# Tuning a nanobody against heat shock protein beta-6

The starting design was a 123-residue nanobody that sat against the strands of the small heat shock protein (sHSP) domain of mouse heat shock protein beta-6.

Target sequence: RAPSVALPTAQVSTDSGYFSVLLDVKHFLPEEISVKVVDDHVEVHARHEERPDEHGFIAREFHRRYRLPPGVDPAAVTSALSPEGVLSIQATPASAQAQLPSPPAAK

Starting nanobody: QWQLVESGGGLVQAGGSLRLSCTASGFSISGFIMGWYRQTAGNEREWVAFIDRSGNTIYADSVKGRFTISRDNAKNTVYLQMNSLKPEDTAVYYCAAYRLLPVGAPISTDTYWGQGTPVTVSS

Co-folded model of the target and the binder:
Amino acid sequence: RAPSVALPTAQVSTDSGYFSVLLDVKHFLPEEISVKVVDDHVEVHARHEERPDEHGFIAREFHRRYRLPPGVDPAAVTSALSPEGVLSIQATPASAQAQLPSPPAAK
Amino acid sequence: QWQLVESGGGLVQAGGSLRLSCTASGFSISGFIMGWYRQTAGNEREWVAFIDRSGNTIYADSVKGRFTISRDNAKNTVYLQMNSLKPEDTAVYYCAAYRLLPVGAPISTDTYWGQGTPVTVSS
């Protein structure tokens, strides 16, 4: 039941000098996902071998490269995977460690 | 020695609103991705909403357009504004924090849970 035509939806933000990506990778186990920095890009690879689904058999592979904005330290790139399969990748600029912009007071 | 404490749950009529809060102690949420989950009796926890350090949000389809997640790092608190509530939203709501780790190591799956706050939506 994976979408065969679309990569997982991504939200990418460079506002306030942050790099942030949220990806829906729910079809992949943590060991099936690789995140690394190569040169000035973050590379995300996810792959699982053929497995049964309700229509037959499916294998999935997801490949994405995100350019890091200038000023972002590649060594400061972090990630986390939630239990429901949302992968977050974040980095802050090397010259500034600003907090996230505060939302309006809880509204 | 860390804690996540949810509050703001209660009984509300269908069509009503509630605002849940989750306050952390023993650590700063600024380094964490925050989320809300809910659980009905006899079922697995269901993901509701997610907010990263940059403020990007994702919602489960069942709550999209009705619920809003937000964070206030200065108050060490994450919120869930729940509008247009339905009886199907009745659940215990849990706050979660996800630790970010540098890429190149195994991907972090560390999840820190609160104790939950019950929400009942009557028809």
């Amino acid at each position: 039941r994976a979408p065969s035509v679309a990569l997982p939806t991504a939200q990418v933000s460079t506002d306030s000098g942050y790099f942030s990506v949220l990806l829906d990778v729910k079809h992949f186990l943590p060991e099936e996902i690789s995140v690394k920095v190569v040169d000035d890009h973050v590379e995300v690879h996810a792959r699982h071998e053929e497995r049964p689904d309700e229509h037959g058999f499916i294998a999935r592979e997801f490949h994405r490269r995100y350019r890091l904005p200038p000023g972002v330290d590649p060594a400061a790139v972090t990630s986390a995977l939630s239990p429901e399969g949302v992968l977050s990748i974040q980095a802050t600029p090397a010259s500034a460690q600003a907090q996230l912009p505060s939302p309006p007071a809880a509204k | 020695q860390w804690q996540l404490v949810e509050s703001g749950g209660g009984l509300v009529q269908a069509g009503g609103s509630l605002r849940l809060s989750c306050t952390a102690s023993g650590f700063s949420i600024s380094g964490f991705i925050m989320g809300w989950y809910r659980q009905t009796a006899g079922n697995e926890r269901e993901w509701v909403a997610f907010i990263d350090r940059s403020g990007n949000t994702i919602y489960a389809d069942s709550v999209k357009g009705r619920f809003t997640i937000s964070r206030d790092n200065a108050k060490n608190t994450v919120y869930l504004q729940m509008n247009s509530l339905k009886p199907e939203d009745t659940a215990v709501y849990y706050c979660a924090a996800y630790r970010l780790l540098p890429v190149g190591a195994p991907i972090s799956t560390d999840t820190y849970w609160g104790q939950g706050t019950p929400v009942t939506v009557s028809s």

Residues are numbered sequentially along each chain, rather than by an antibody scheme. The nanobody's third binding loop, CDR3, ran alongside the target, making backbone hydrogen bonds with target V77, S79 and L81. CDR2 covered the patch around target S20, L22 and Q90, CDR1 touched target S88, and the binder's framework residues Y37 and W47 hydrogen-bonded to target E84.

All the structures and binding changes described here are computational predictions, not laboratory observations. At each step, a script mutated the best design so far, called the baseline.

## Step 1: S30->H

Binder S30, in CDR1, had no steady contact with the target. In the S30->H mutant, predicted binding was preserved. The histidine only grazed target A96, probably too peripheral a contact to matter, and the baseline stayed as it was.

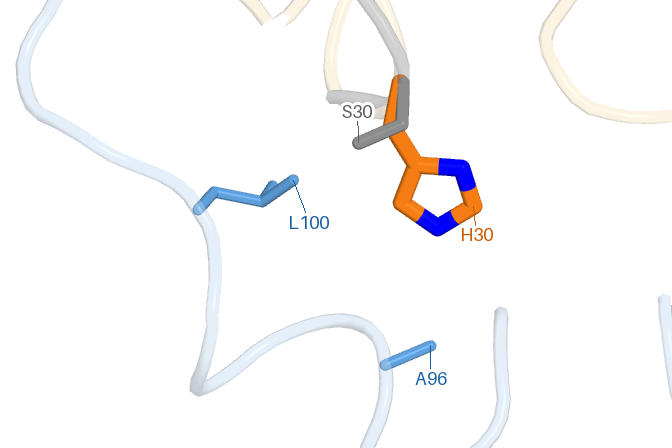
S30->H near target A96 and L100, with the old binder laid onto the new pose, the old side chain gray, the new one orange and target residues blue. Each close-up shows one of several predicted models, with close polar atoms joined by dashes; the description keeps to bonds found in a majority of the models.

## Step 2: V103->T + S108->G

In CDR3, V103 rested against target V35, V77 and T78 and paired its backbone with V77, while binder S108 made a backbone hydrogen bond with target L81. With both mutations in place, the modelled binder appeared to underperform the baseline by a wide margin.

No reliable pose emerged. Threonine may have put a hydroxyl into a greasy spot, or glycine may have loosened the loop, but the two effects could not be separated.

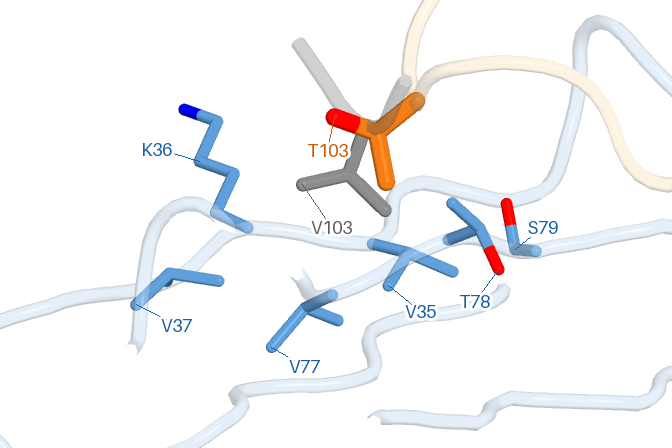
V103->T beside target V35, V77 and T78.

## Step 3: D52->T + V103->P

D52, in CDR2, hydrogen-bonded to target S20 and lay against target L22 and Q90. Binder V103 held its backbone link to target V77. Under D52->T + V103->P, predicted binding was far worse.

The binder could not be placed with confidence. Proline lacks a backbone NH and could have disrupted the pairing, although losing the aspartate may also have hurt.

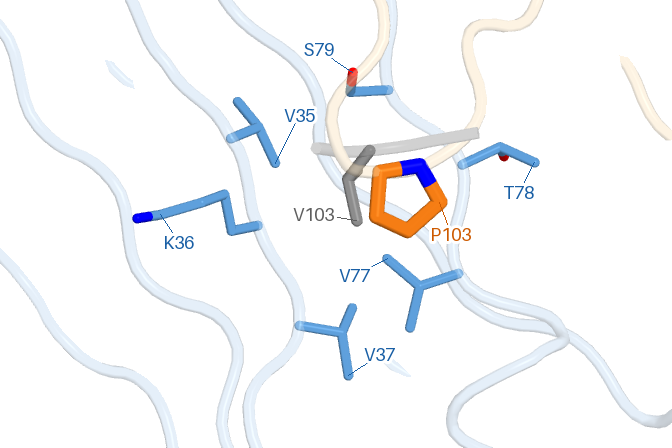
V103->P with target V35, V77 and T78.

## Step 4: S108->D

This time CDR3's S108, whose backbone bonded to target L81, changed alone. Against the target, the S108->D form was predicted to perform far worse than the baseline.

There was no trustworthy structure to inspect. One plausible reading is that a charged carboxylate was hard to accommodate where the two backbones came so close.

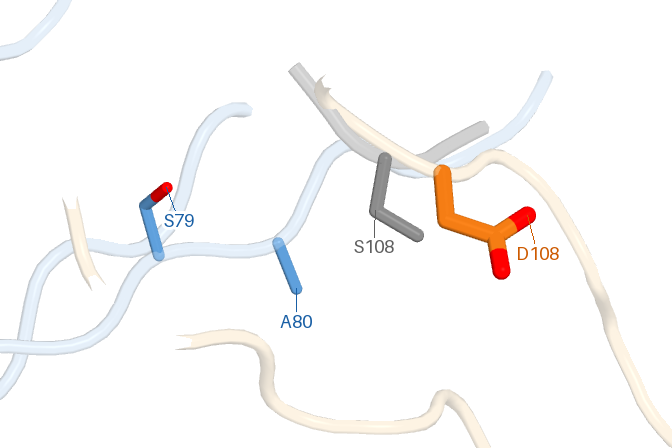
S108->D next to target S79 and A80.

## Step 5: T109->S

T109, also in CDR3, nestled against target P30 and L81. With T109->S, the binder was expected to bind much less tightly.

Its pose became uncertain. Serine keeps threonine's hydroxyl but lacks its methyl group, which suggests that the methyl mattered, either for covering those nonpolar target residues or for keeping the loop in shape.

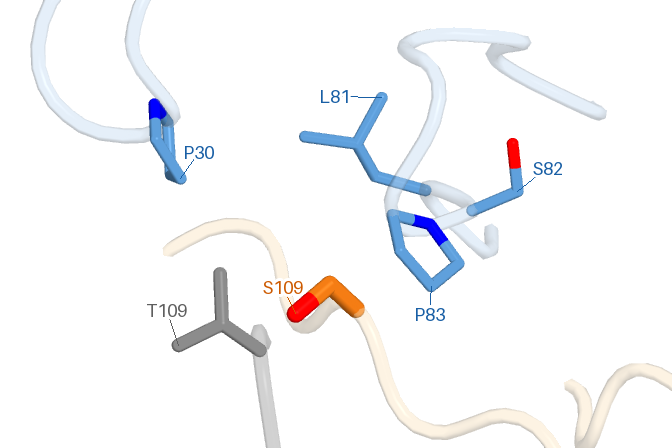
T109->S near target P30, L81 and P83.

## Step 6: D52->H + S54->Y

In CDR2, D52 hydrogen-bonded to target S20, while binder S54 only brushed target Y18, S20 and Q90. Computed binding by the D52->H + S54->Y variant trailed far behind that of the baseline.

The prediction did not settle on a dependable arrangement. The new rings may have crowded this loop, though neither could be blamed individually.

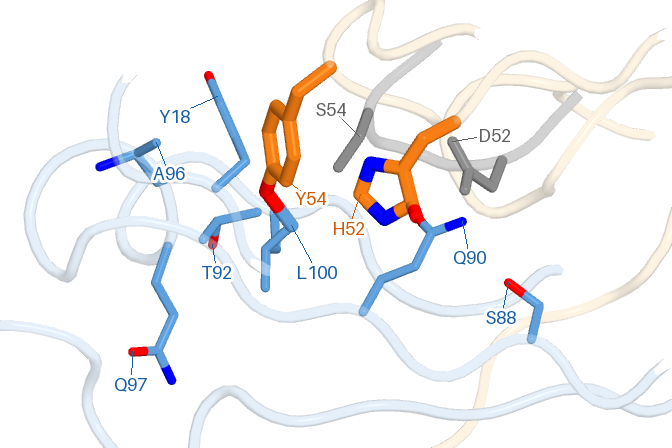
D52->H + S54->Y with target Y18, S88 and Q90.

## Step 7: Y98->W

Y98, near the start of CDR3, leaned on target S82. The Y98->W mutant showed diminished predicted binding.

Its contacts could not be assigned reliably. Tryptophan is still aromatic, but its double ring may have been too broad for this space.

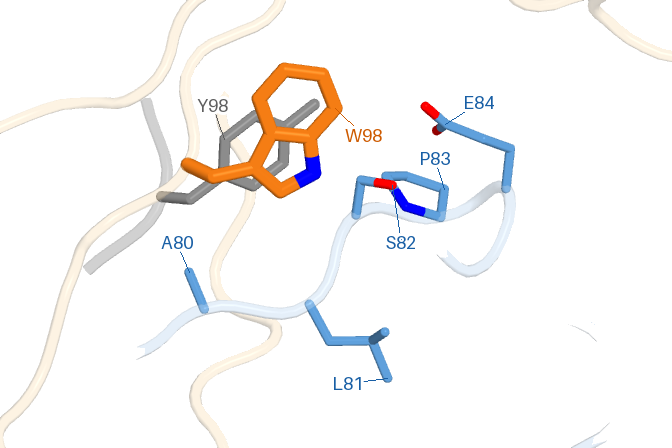
Y98->W beside the target stretch from A80 to E84.

## Step 8: D52->F + Y98->F

Phenylalanine replaced both binder D52, the partner of target S20, and binder Y98, the neighbor of target S82. With this pair in place, the binder appeared to underperform the baseline in the prediction.

Again the placement was unclear. F52 could not supply the aspartate's side-chain hydrogen bond, a possible cause, but removing the hydroxyl from Y98 might have contributed. The starting design remained the baseline.

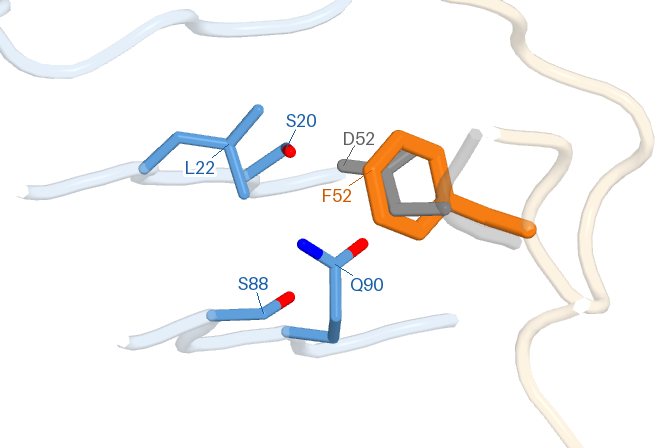
D52->F among target S20, L22, S88 and Q90.

## Step 9: S54->G

CDR2's S54 made only glancing contact with target Y18, S20 and Q90. Under S54->G, predicted binding to the target was better.

G54 formed a backbone hydrogen bond to target Y18. Glycine has no side chain and allows unusual backbone angles, which probably helped the loop present that bond. The mutation was carried forward.

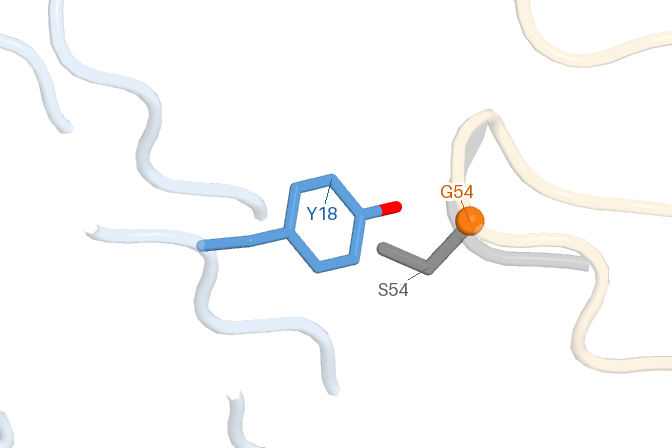
S54->G beside target Y18, with the old binder laid onto the new pose.

## Step 10: F50->V + Y98->H

In the new baseline, CDR2's F50 touched target V86, and CDR3's Y98 lay against target S82 and P83. The F50->V + Y98->H form was predicted to perform better against the target than the baseline.

V50 still reached target V86, and H98 still met target S82. In the framework, Y37 gained contact with target S82 and R45 formed a salt bridge with target E84. The smaller side chains may have let the framework settle more comfortably, though their separate contributions were unknown. Both joined the baseline.

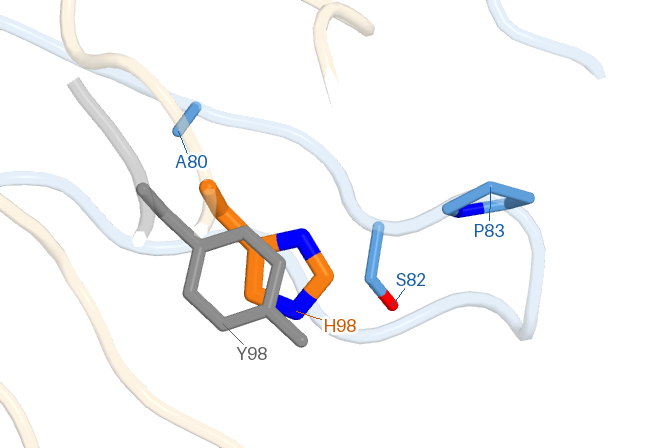
Y98->H with target A80, S82 and P83.

## Step 11: I33->L + R53->N

Binder I33, in CDR1, sat against target S88, and binder R53, in CDR2, against target Q90. With I33->L + R53->N, the nanobody was expected to bind more tightly.

L33 kept the contact with target S88, while N53 touched target Y18 and Q90 and hydrogen-bonded to the latter. The pose shifted: binder W2 met target P101, and binder Y37 and W47 regained hydrogen bonds to target E84. The R45 salt bridge and Y37's contact with target S82 disappeared. A short amide may have suited this patch better than a long arginine, but the leucine or the shift could equally have helped. Both mutations were kept.

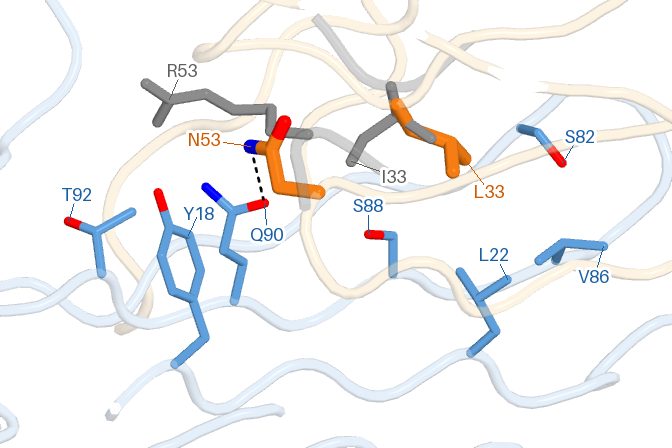
I33->L + R53->N near target Y18, S88 and Q90.

## Step 12: D52->Y + I58->R

In CDR2, D52 bonded to target S20 and touched target L22, while I58 covered target L22 and V86. Predicted binding by the D52->Y + I58->R variant fell far short of the baseline's.

Y52 hydrogen-bonded to the backbone of target V21, and R58 to target S13 and S20. However, the pose moved, separating binder W2 from target P101 and binder L33 from target S88, and breaking Y37's bond to target E84. The new polar bonds apparently did not make up for the disturbed fit, and the pair was dropped.

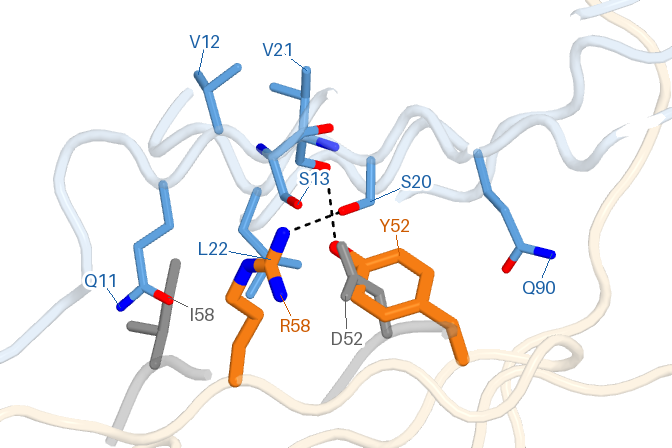
D52->Y + I58->R with target S13, S20, V21 and L22.

## Step 13: F32->M + H98->S

CDR1's F32 had no consistent target contact, whereas CDR3's H98 rested on target S82 and P83. In the F32->M + H98->S mutant, modelled binding was diminished.

M32 found no steady partner either, and S98 only skimmed target L81, S82 and P83. Binder Y37 and W47 lost their hydrogen bonds to target E84. Serine may have been too small, which, alongside the tryptophan result, hints that a compact ring suited position 98. An indirect effect of M32 could not be excluded.

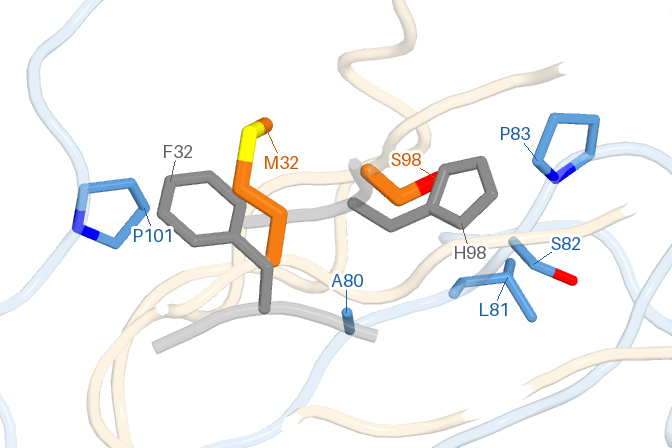
F32->M + H98->S with target L81, S82, P83 and P101.

## Step 14: N56->Y + L101->F

CDR2's N56 hydrogen-bonded to the backbones of target Q11 and S20, and to the S20 side chain. CDR3's L101 paired its backbone with target S79. With N56->Y + L101->F in place, the modelled binder appeared weaker than the baseline.

F101 kept the backbone bond, but Y56 switched to bonding with target S13 and lay against target Y18 and S20. The pose shifted, and the bonds from binder Y37 and W47 to target E84 were lost. Giving up asparagine's hydrogen-bond network seemed the likelier cost, though neither mutation was tested alone.

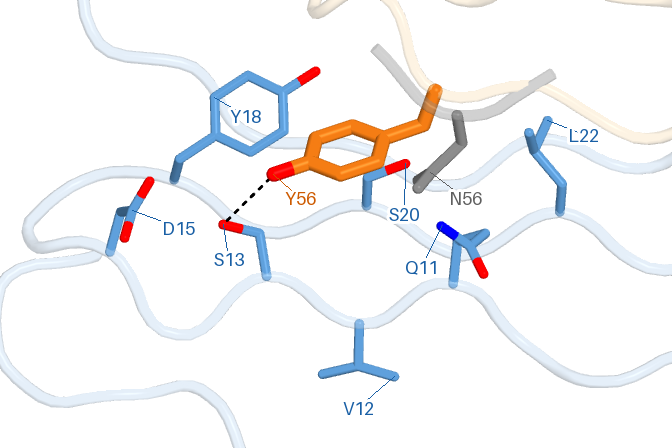
N56->Y among target Q11, S13, Y18 and S20.

## Step 15: L33->F + R99->T

Binder L33 touched target S88, while CDR3's R99 lightly contacted target S79, A80, L100, P101 and P103. Under L33->F + R99->T, computed binding was worse.

F33 spread across target L22, S82, V86 and S88, but binder L100 lost its contact with target S88. T99 retained only faint contact with target S79 and A80. The ring may have displaced a useful neighbor, or the arginine's long reach may have mattered. Broader contact at one position did not ensure a better design.

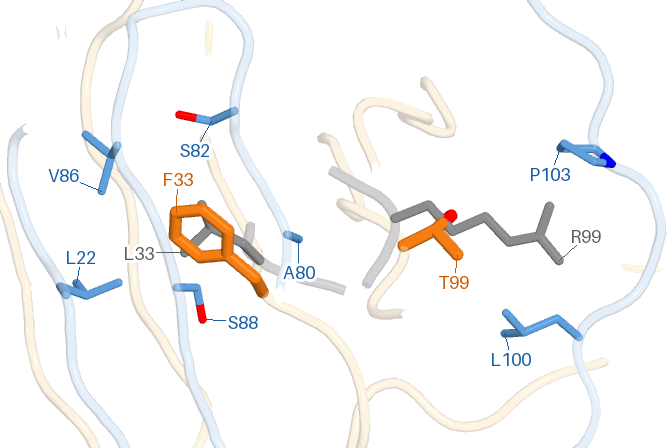
L33->F + R99->T near target L22, A80, V86 and S88.

## Step 16: S108->D + Y112->N

In CDR3, S108 sat against target A80 and paired with the backbone of target L81, while Y112 lay on target P103 and P104. The S108->D + Y112->N form was predicted to perform far worse than the baseline.

Neither new residue held a steady target contact, and binder Y37 and W47 lost their bonds to target E84. S108->D had already been very costly alone in the starting design, so it probably explained much of the drop. Removing an aromatic ring from the prolines may have added to it.

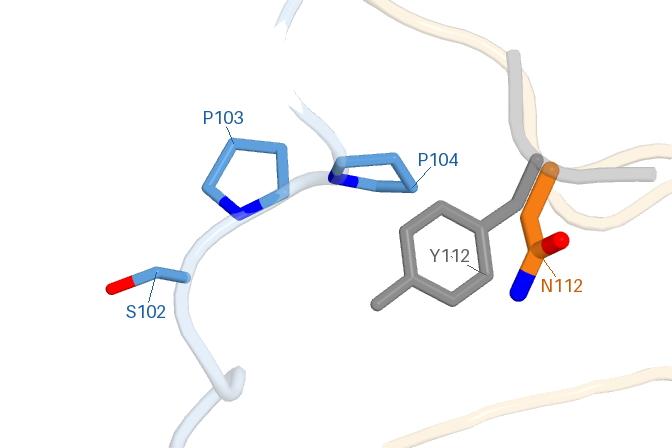
Y112->N beside target S102, P103 and P104.

## The best design and what the target wants

The best design came from step 11 and carried I33->L + F50->V + R53->N + S54->G + Y98->H. Its predicted binding was far better than the start's, with moderate confidence in the modelled interface.

Final nanobody: QWQLVESGGGLVQAGGSLRLSCTASGFSISGFLMGWYRQTAGNEREWVAVIDNGGNTIYADSVKGRFTISRDNAKNTVYLQMNSLKPEDTAVYYCAAHRLLPVGAPISTDTYWGQGTPVTVSS

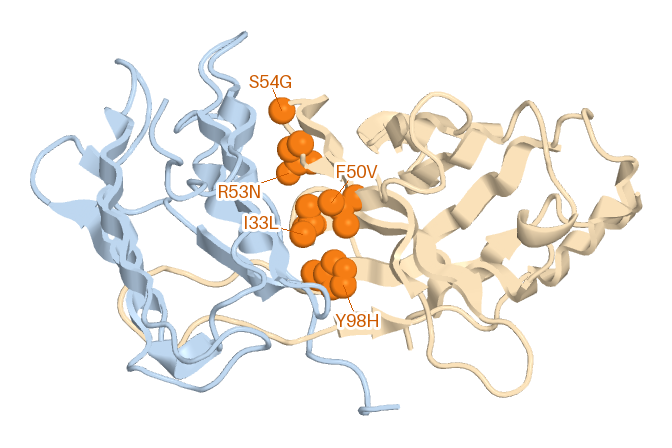
The final complex, with the target pale blue, the binder pale orange and side chains that differ from the start as orange spheres.

The predictions favor a CDR3 that pairs its backbone with target V35, V77, S79 and L81, supported by nonpolar side chains at binder V103 and I107. They favor keeping a small, neutral serine at binder position 108 and the methyl-bearing threonine at 109. Aspartate at the former and serine at the latter were each very costly.

In CDR2, they favor compact polar residues (D52, N53 and N56) facing target Q11, S20 and Q90, with glycine at 54 and aliphatic V50 and I58 over target V86. Every variant that replaced D52 fared worse, although each carried another mutation.

Elsewhere on the binder, they lean toward leucine at 33, a modest ring at 98, an aromatic at 112 and framework partners for target E84. Much of this evidence came from paired mutations, but the overall pattern argues against adding bulk at binder positions 33, 52, 54, 56, 58 and 98, even when a larger side chain offers new contacts.